The target is a DUF3168 domain-containing protein from Streptomycetaceae, or possibly one domain of it: MIARLPVTRALAALLAAATGRPCGVGALPRTDAGAPEALPYCVLHPLPWDVQGAPFSDRSEDASALYQAVCVAETTEQAEWLADRVRAAVLERDRVTGRWLHQLDLQPGVTCRGRSIDIDAGTEQAPGDGIVDYMIRFRLDLTSPA

The starting design is a 76-residue minibinder: SIDDVIEAIFQRIQFFLLRTHMYFRMKEERARQDGDDDRQYYYHNMAEFFKQLFLFVTRLYEAFKKRRAANEAAQQ

Computed backbone of the complex, before any changes:
Amino acid sequence: MIARLPVTRALAALLAAATGRPCGVGALPRTDAGAPEALPYCVLHPLPWDVQGAPFSDRSEDASALYQAVCVAETTEQAEWLADRVRAAVLERDRVTGRWLHQLDLQPGVTCRGRSIDIDAGTEQAPGDGIVDYMIRFRLDLTSPA
Amino acid sequence: SIDDVIEAIFQRIQFFLLRTHMYFRMKEERARQDGDDDRQYYYHNMAEFFKQLFLFVTRLYEAFKKRRAANEAAQQ
Repeated sequence: MIARLPVTRALAALLAAATGRPCGVGALPRTDAGAPEALPYCVLHPLPWDVQGAPFSDRSEDASALYQAVCVAETTEQAEWLADRVRAAVLERDRVTGRWLHQLDLQPGVTCRGRSIDIDAGTEQAPGDGIVDYMIRFRLDLTSPA
Repeated sequence: SIDDVIEAIFQRIQFFLLRTHMYFRMKEERARQDGDDDRQYYYHNMAEFFKQLFLFVTRLYEAFKKRRAANEAAQQ
């Protein structure tokens, strides 16, 4: 069975490491002192998953894990800069090997067969003063052999 | 097609709801920094309300996409 929390943690860690910017899960990323991290940063929202395959016993499970990444910044340029890095962190492949450039640290026995953009919504001005966000929805195709 | 229009409307609603959630989350944080507990409580509840609406509409959207894919396969 594919657990959701380890996948969410793996993706948030991948984003933070590859972009060099903080990544919160369902909440603003915070310092150890409890204050919000400086902009720009990413907030990752887990979405409802689609689980396929016969449950139980002698069959594999497949899951389509959906995540909404929100790149939060003070300017459109900053938001787009972070969005470019987030897109690359998830989708970029090594030019020589063709493998994903940045690894997901998944549970033993769980593999990611594919990574894609479900929707690239881009940036729109948030209502209010001085905050811009850029929204990208990622899909991870996960499998766990029987 | 009509299905394309419905899909676009779902997407616009989902992103509007998520942006509204993020707006209230940011307002909640400003109220926290200001020490304004009443505004913090109000903004927290609004952020949670729009988050739940966003998740609900996302479930409906995924169900719509599944039905659309099944219908298109059946017409082959």

The site is a face of the target's strands, including Val43, Val70, Ile119 and Met135, bordered by loops that carry Leu28 and Glu124. The binder meets it with two helices. Each candidate is compared with the parent, the best design so far. All structures and binding changes here come from a model's assessment of each variant's interface, and none is measured.

Problem. True or false: Arg19 to His and His21 to Asn in the first helix, with Glu62 to Ala in the second, are predicted to favor binding.

Solution. False; they are predicted to disfavor it strongly, and the model cannot place the binder reliably. The parent's Arg19 forms salt bridges with the target's Glu124 and Asp133, its Glu62 pairs with target Arg139, and its His21 only grazes target His45. Losing the charge pairs is a plausible cause, though no change is isolated.

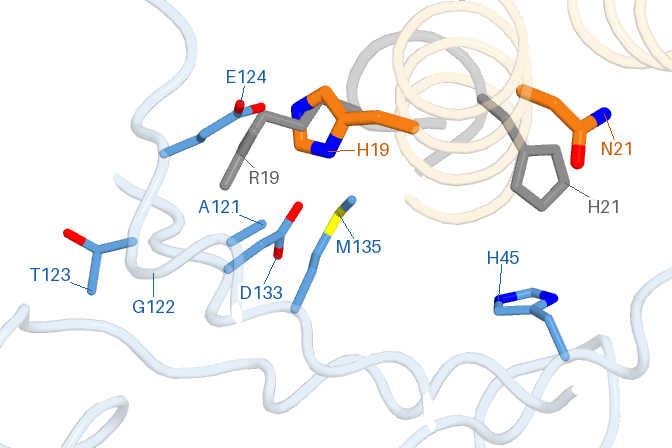
Arg19 to His and His21 to Asn near target His45, Glu124 and Asp133, with old side chains gray, new ones orange and target residues blue. These views use one predicted model apiece and draw its polar contacts as dashes; the text goes by what most predictions agree on, which may be fewer bonds.

Problem. After Met26 to Phe in the first helix and Arg59 to Met in the second, is the binder expected to bind more or less avidly?

Solution. More avidly, it seems, and this becomes the parent. Met26 rests on the target's Leu28, whereas the phenyl ring also reaches Val72 and Ile131, a good match for a nonpolar patch. Met59 makes lighter contact with target Pro48 than the arginine does. Either change could contribute.

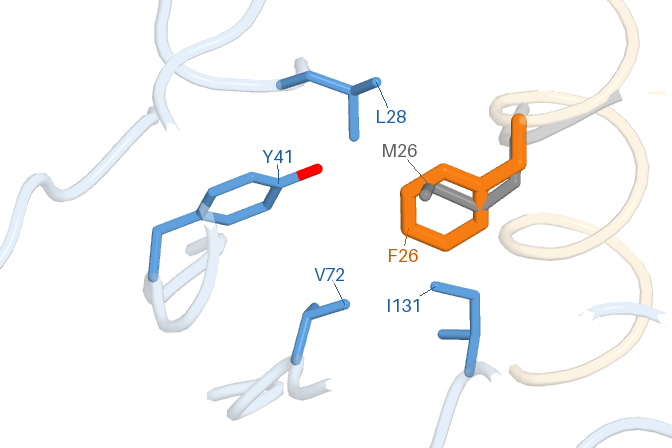
Met26 to Phe beside target Leu28, Val72 and Ile131.

Problem. Any predicted binding penalty from Leu18 to Arg and Glu29 to Phe in the first helix, with Phe54 to Asn in the second?

Solution. Yes, a heavy one, with no dependable placement. The binder's Leu18 nestles among target His45, Gln68, Val70 and Met135, where a charge would probably be costly to bury. The candidate also gives up Glu29's salt bridge to target Arg30 and Phe54's ring against target Leu47, so the blame cannot be divided.

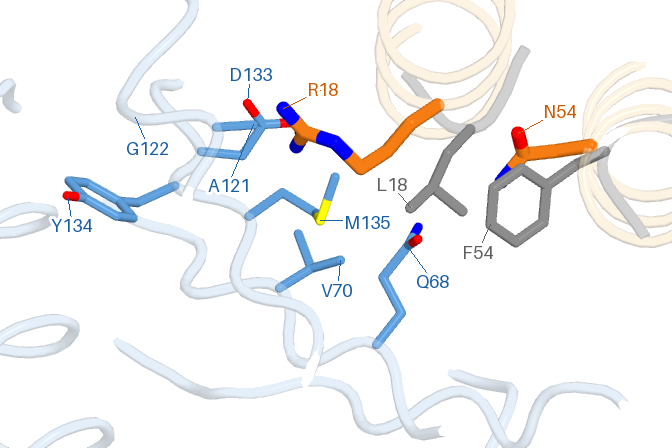
Leu18 to Arg and Phe54 to Asn, with target Gln68, Val70 and Met135.

Problem. With Glu29 to Tyr and Gln33 to Tyr in the first helix, and Glu62 to Gln in the second, is predicted binding better, worse or the same?

Solution. Much worse, and the complex is left uncertain. The binder's Gln33 merely brushes target Pro36, but its two glutamates pair with target Arg30 and Arg139. Neutral replacements cannot form those salt bridges, which may explain the drop.

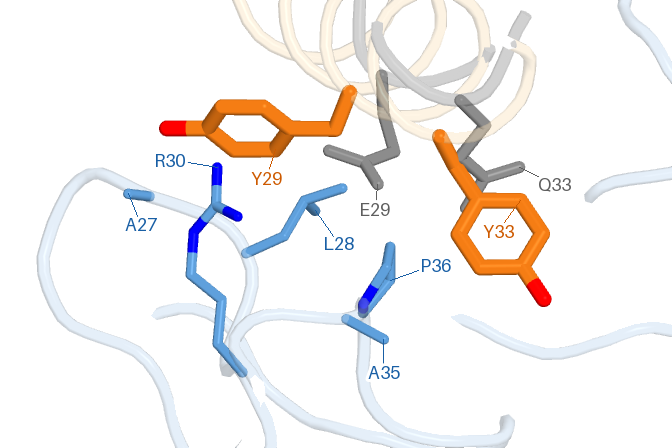
Glu29 to Tyr and Gln33 to Tyr near target Leu28, Arg30 and Pro36.

Problem. True or false: with Arg19 to Tyr, Tyr23 to Trp and Phe26 to Leu, all in the first helix, the binder is predicted to bind less tightly.

Solution. True, far less tightly, and no trustworthy arrangement emerges. The parent's Arg19 bridges to target Glu124 and hydrogen-bonds to the backbone of Gly122. Its Tyr23 only skims target Asp129, while its Phe26 covers the nonpolar patch. The lost arginine is again a suspect, though again it has company.

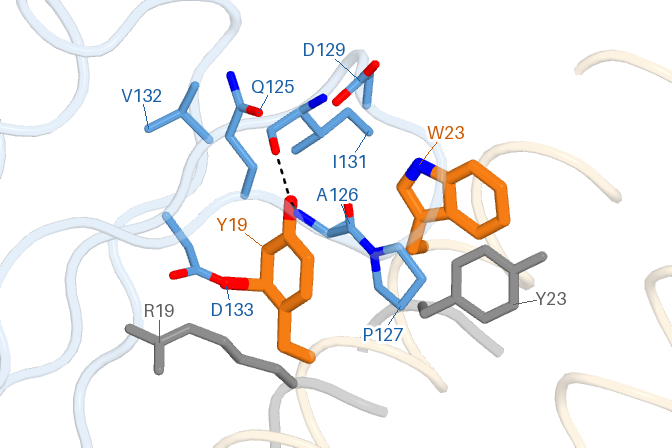
Arg19 to Tyr and Tyr23 to Trp, with target Pro127, Asp129 and Asp133.

Problem. Do Lys51 to Tyr and Met59 to Gly, both in the second helix, make a better predicted binder?

Solution. No, it is about the same, and the parent stays. Tyr51 leans on the target's His45, where the lysine only grazes Gly26, and Gly59 gives up a light touch on target Pro48. The effects may be small, or they may cancel.

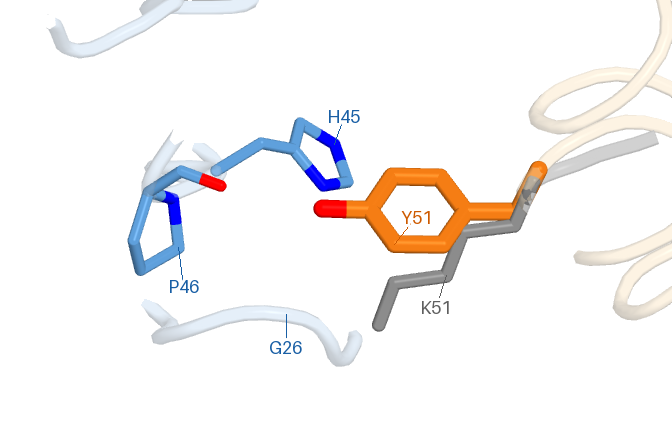
Lys51 to Tyr near target Gly26, His45 and Pro46.

Problem. True or false: Asp37 to Lys, in the second helix, is predicted to favor binding.

Solution. False; predicted binding is essentially unaffected. Neither side chain keeps any contact with the target, which probably explains why reversing the charge matters so little.

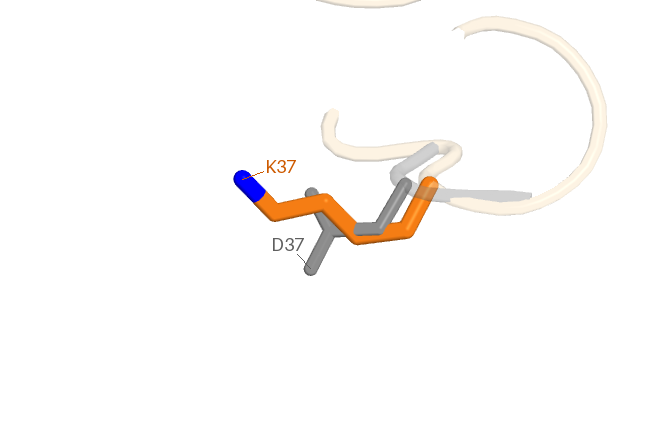
Asp37 to Lys, with no target residue close enough to draw.

Problem. After Arg25 to Leu in the first helix, is the binder expected to bind more or less avidly?

Solution. More avidly, it seems, and the change is carried forward. Both side chains lie against the target's Leu28, but leucine offers this greasy neighbor a compact, uncharged partner, which is the likely advantage. The gain comes even though the binder's Lys66 loses its close packing against target Asp50.

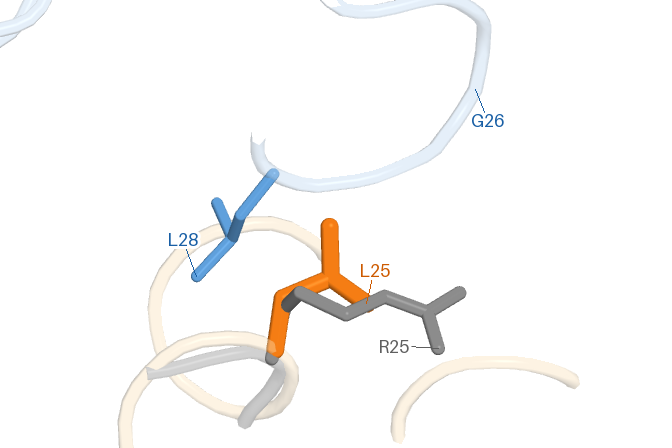
Arg25 to Leu beside target Gly26 and Leu28.

Problem. Any predicted binding penalty from Tyr61 to Phe in the second helix?

Solution. None to speak of, and no bonus either, so the tyrosine stays. It rests against the target's Ile119, whereas phenylalanine just brushes Ile119 and Arg137. The hydroxyl appears to add little.

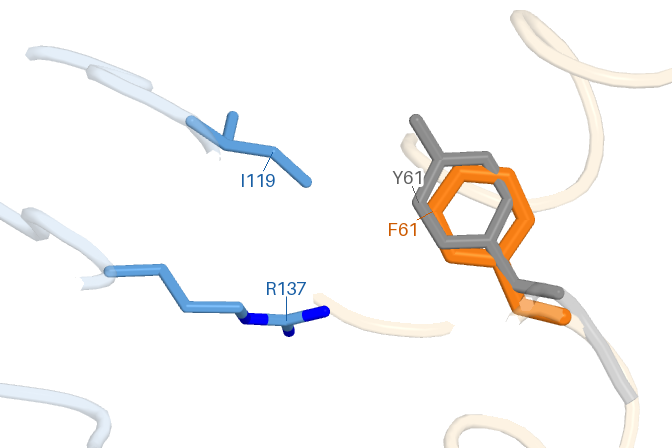
Tyr61 to Phe near target Ile119 and Arg137.

Problem. Is Gln11 to Met, in the first helix, predicted to be better, worse or the same for binding?

Solution. About the same, and the parent is kept. Methionine lies on the target's Ile119 just as glutamine does, while the binder's Tyr61 slips off that residue. A more hydrophobic partner brings no evident net benefit here.

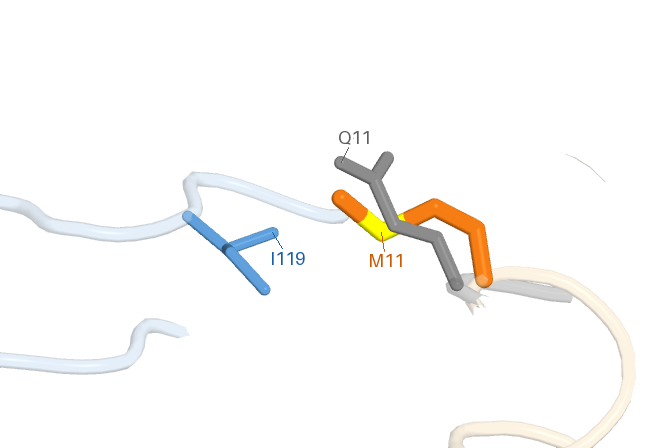
Gln11 to Met beside target Ile119.

Problem. True or false: with Leu55 to Ala in the second helix, the binder is predicted to bind less tightly.

Solution. True, much less tightly. The parent's Leu55 presses against the target's Leu47, while alanine is too short and only grazes Pro48. The binder's Thr58 picks up contact with Pro48, apparently without making up the loss. Since this change stands alone, it is good evidence that position 55 needs nonpolar bulk.

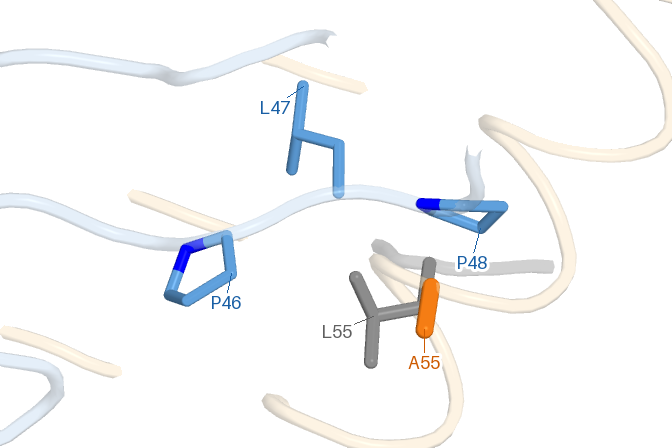
Leu55 to Ala near target Pro46, Leu47 and Pro48.

Problem. Do Glu29 to Leu and Arg32 to Leu in the first helix, with Tyr61 to Leu in the second, make a better predicted binder?

Solution. No, a worse one. The binder's Leu29 still touches target Leu28 and Pro36 but cannot pair with Arg30, and its Leu61 leaves target Ile119, only skimming Arg137. Replacing Arg32 removes a positive charge close to target Arg30, but any relief seems to be outweighed.

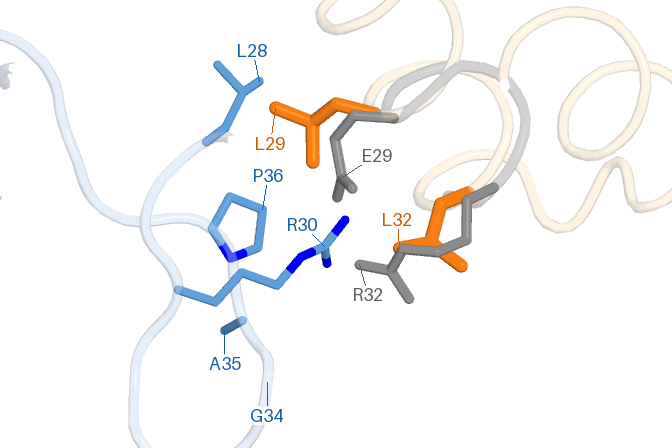
Glu29 to Leu and Arg32 to Leu near target Leu28, Arg30 and Pro36.

Problem. True or false: Glu29 to Tyr in the first helix, with Phe54 to Asn and Glu62 to Phe in the second, is predicted to favor binding.

Solution. False; the set is predicted to disfavor it strongly. The binder's Phe62 finds target Pro48, Trp49 and Leu66, and its Phe15 and Met22 gain contacts too. However, the salt bridges to target Arg30, Arg139 and Asp118 vanish, Asn54 hardly reaches target Leu47, and Tyr61 leaves target Ile119. The new packing seems a poor trade for these losses.

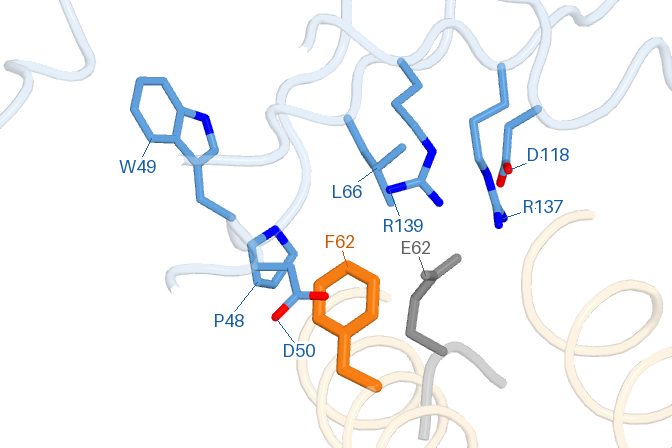
Glu62 to Phe among target Pro48, Trp49, Leu66 and Arg139.

Problem. After Phe26 to Met in the first helix, is the binder expected to bind more or less avidly?

Solution. Apparently neither; predicted binding looks unchanged, and Phe26 stays. Methionine keeps contact with the target's Leu28 and Ile131 and loses Val72. The ring is thus dispensable in this parent, a reason not to credit it alone for the earlier gain made together with Met59.

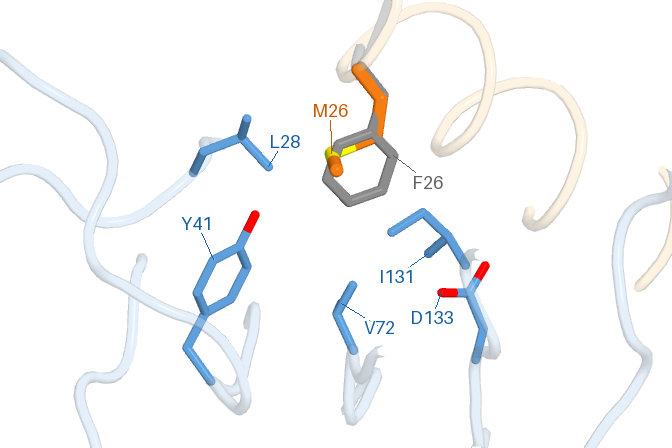
Phe26 to Met beside target Leu28, Val72 and Ile131.

Problem. Any predicted binding penalty from Gln14 to Trp in the first helix?

Solution. Yes, a large one. Glutamine hydrogen-bonds to the target's Arg137, whereas tryptophan lies against Gln68, Ile119 and Arg137 without that bond. Elsewhere, the binder's Arg32 gains a hydrogen bond to the backbone of target Gly34, and its Met59 settles on target Pro48. Even so, the spot seems to prefer a modest polar partner to a bulky ring.

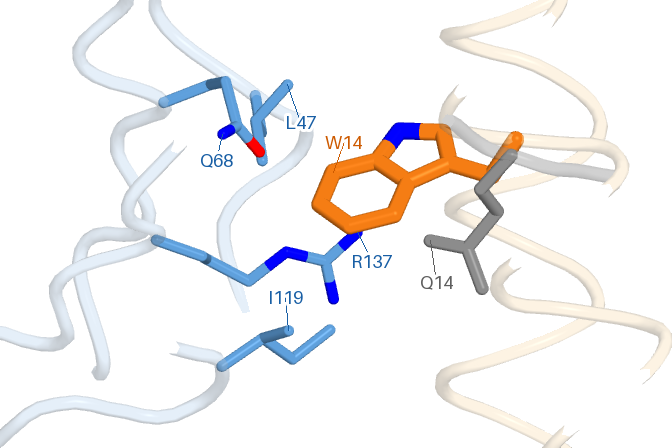
Gln14 to Trp among target Gln68, Ile119 and Arg137.

Problem. With Leu25 to Phe and Arg32 to Ile, both in the first helix, is predicted binding better, worse or the same?

Solution. Much worse. The binder's Phe25 extends beyond target Leu28 to Gly26 and Ala27, and Ile32 has no lasting target contact, ending the like-charge encounter with Arg30. The contacts do not explain the drop; the ring may crowd the loop, but that is a guess.

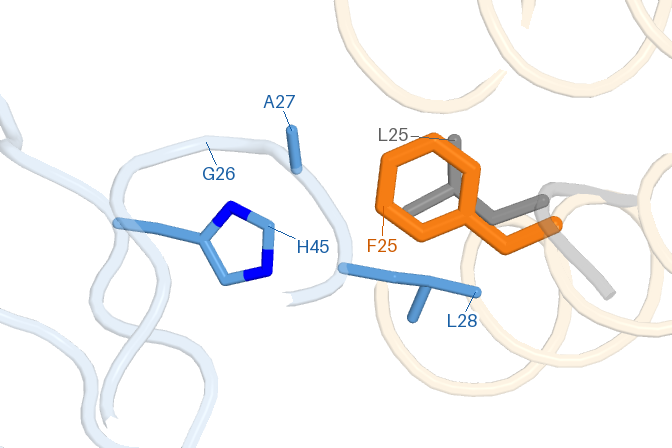
Leu25 to Phe near target Gly26, Ala27 and Leu28.

Problem. True or false: with Met22 to Lys, Leu25 to Val and Glu29 to Trp, all in the first helix, the binder is predicted to bind less tightly.

Solution. True, far less tightly, and the model settles on no reliable complex. The parent's Met22 sits on target Val43 and Val70, an unwelcoming place for a charge. Valine also shortens the side chain facing target Leu28, and tryptophan forfeits the salt bridge to Arg30. Any of these could be responsible.

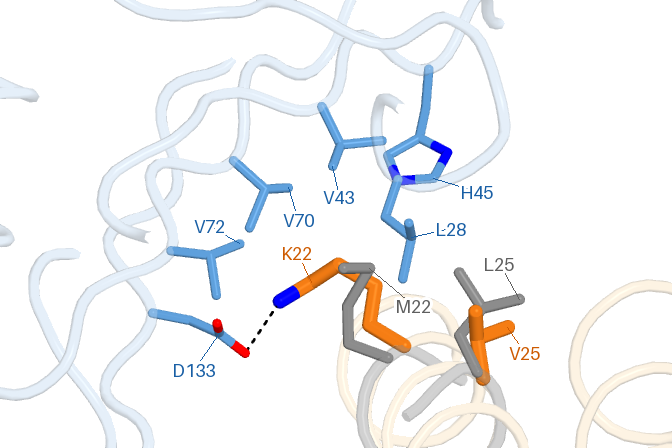
Met22 to Lys and Leu25 to Val near target Leu28, Val43 and Val70.

Problem. Does Phe15 to Gln in the first helix, with Thr58 to Val and Gln75 to Asn in the second, make a better predicted binder?

Solution. Yes, it does, and all three are kept. Phe15 touches the target's Ile119, Ala121 and Met135, whereas Gln15 retains only Ala121. Val58 meets target Leu47 as threonine does, but with a wholly nonpolar side chain, and the binder's Met59 now rests on target Pro48. Position 75 has no steady target contact before or after. A better match to Leu47 may help, but the credit cannot be assigned.

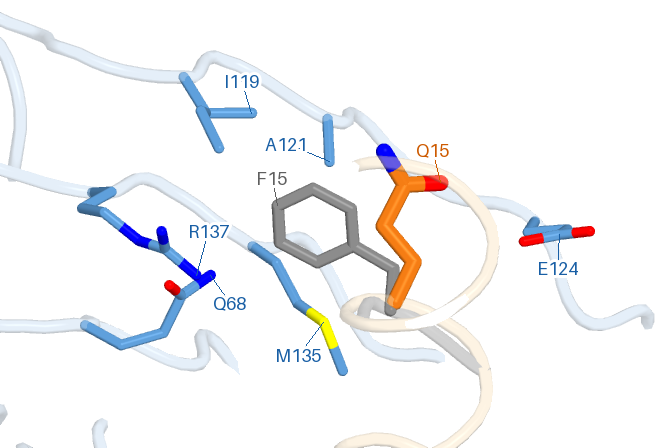
Phe15 to Gln near target Ile119, Ala121 and Met135.

This candidate is the best overall. It is predicted to bind far better than the start, with a confidently modelled interface, and carries Gln15, Leu25, Phe26, Val58, Met59 and Asn75.

Its sequence is: SIDDVIEAIFQRIQQFLLRTHMYFLFKEERARQDGDDDRQYYYHNMAEFFKQLFLFVVMLYEAFKKRRAANEAANQ

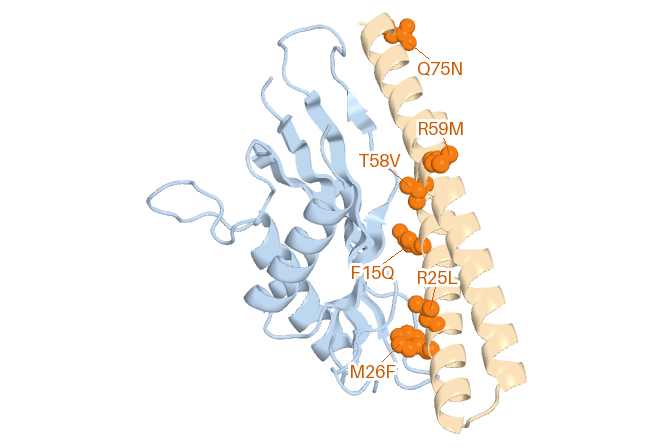
The whole final complex, with the target pale blue, the binder pale orange and the side chains that differ from the start as orange spheres.

What does this target want from a binder? The predictions favor nonpolar side chains of fitting size: binder Leu18 and Met22 over the strands around target Val70, Leu25 and either Phe or Met at 26 against target Leu28, and Phe54, Leu55 and Val58 around target Leu47. They also favor keeping polar partners: binder Gln14 for target Arg137, Arg19 for Glu124 and Asp133, Glu29 for Arg30, and Glu62 for Arg139. The clearest evidence concerns Gln14, Leu25 and Leu55, each tested alone, while the case for the salt bridges rests on grouped changes. Binder positions 11, 37 and 61 tolerate the single changes tried. The predictions argue against shrinking Leu55 or putting tryptophan at 14 and, less directly, against placing charges at 18 or 22 or trading salt bridges for extra hydrophobic bulk.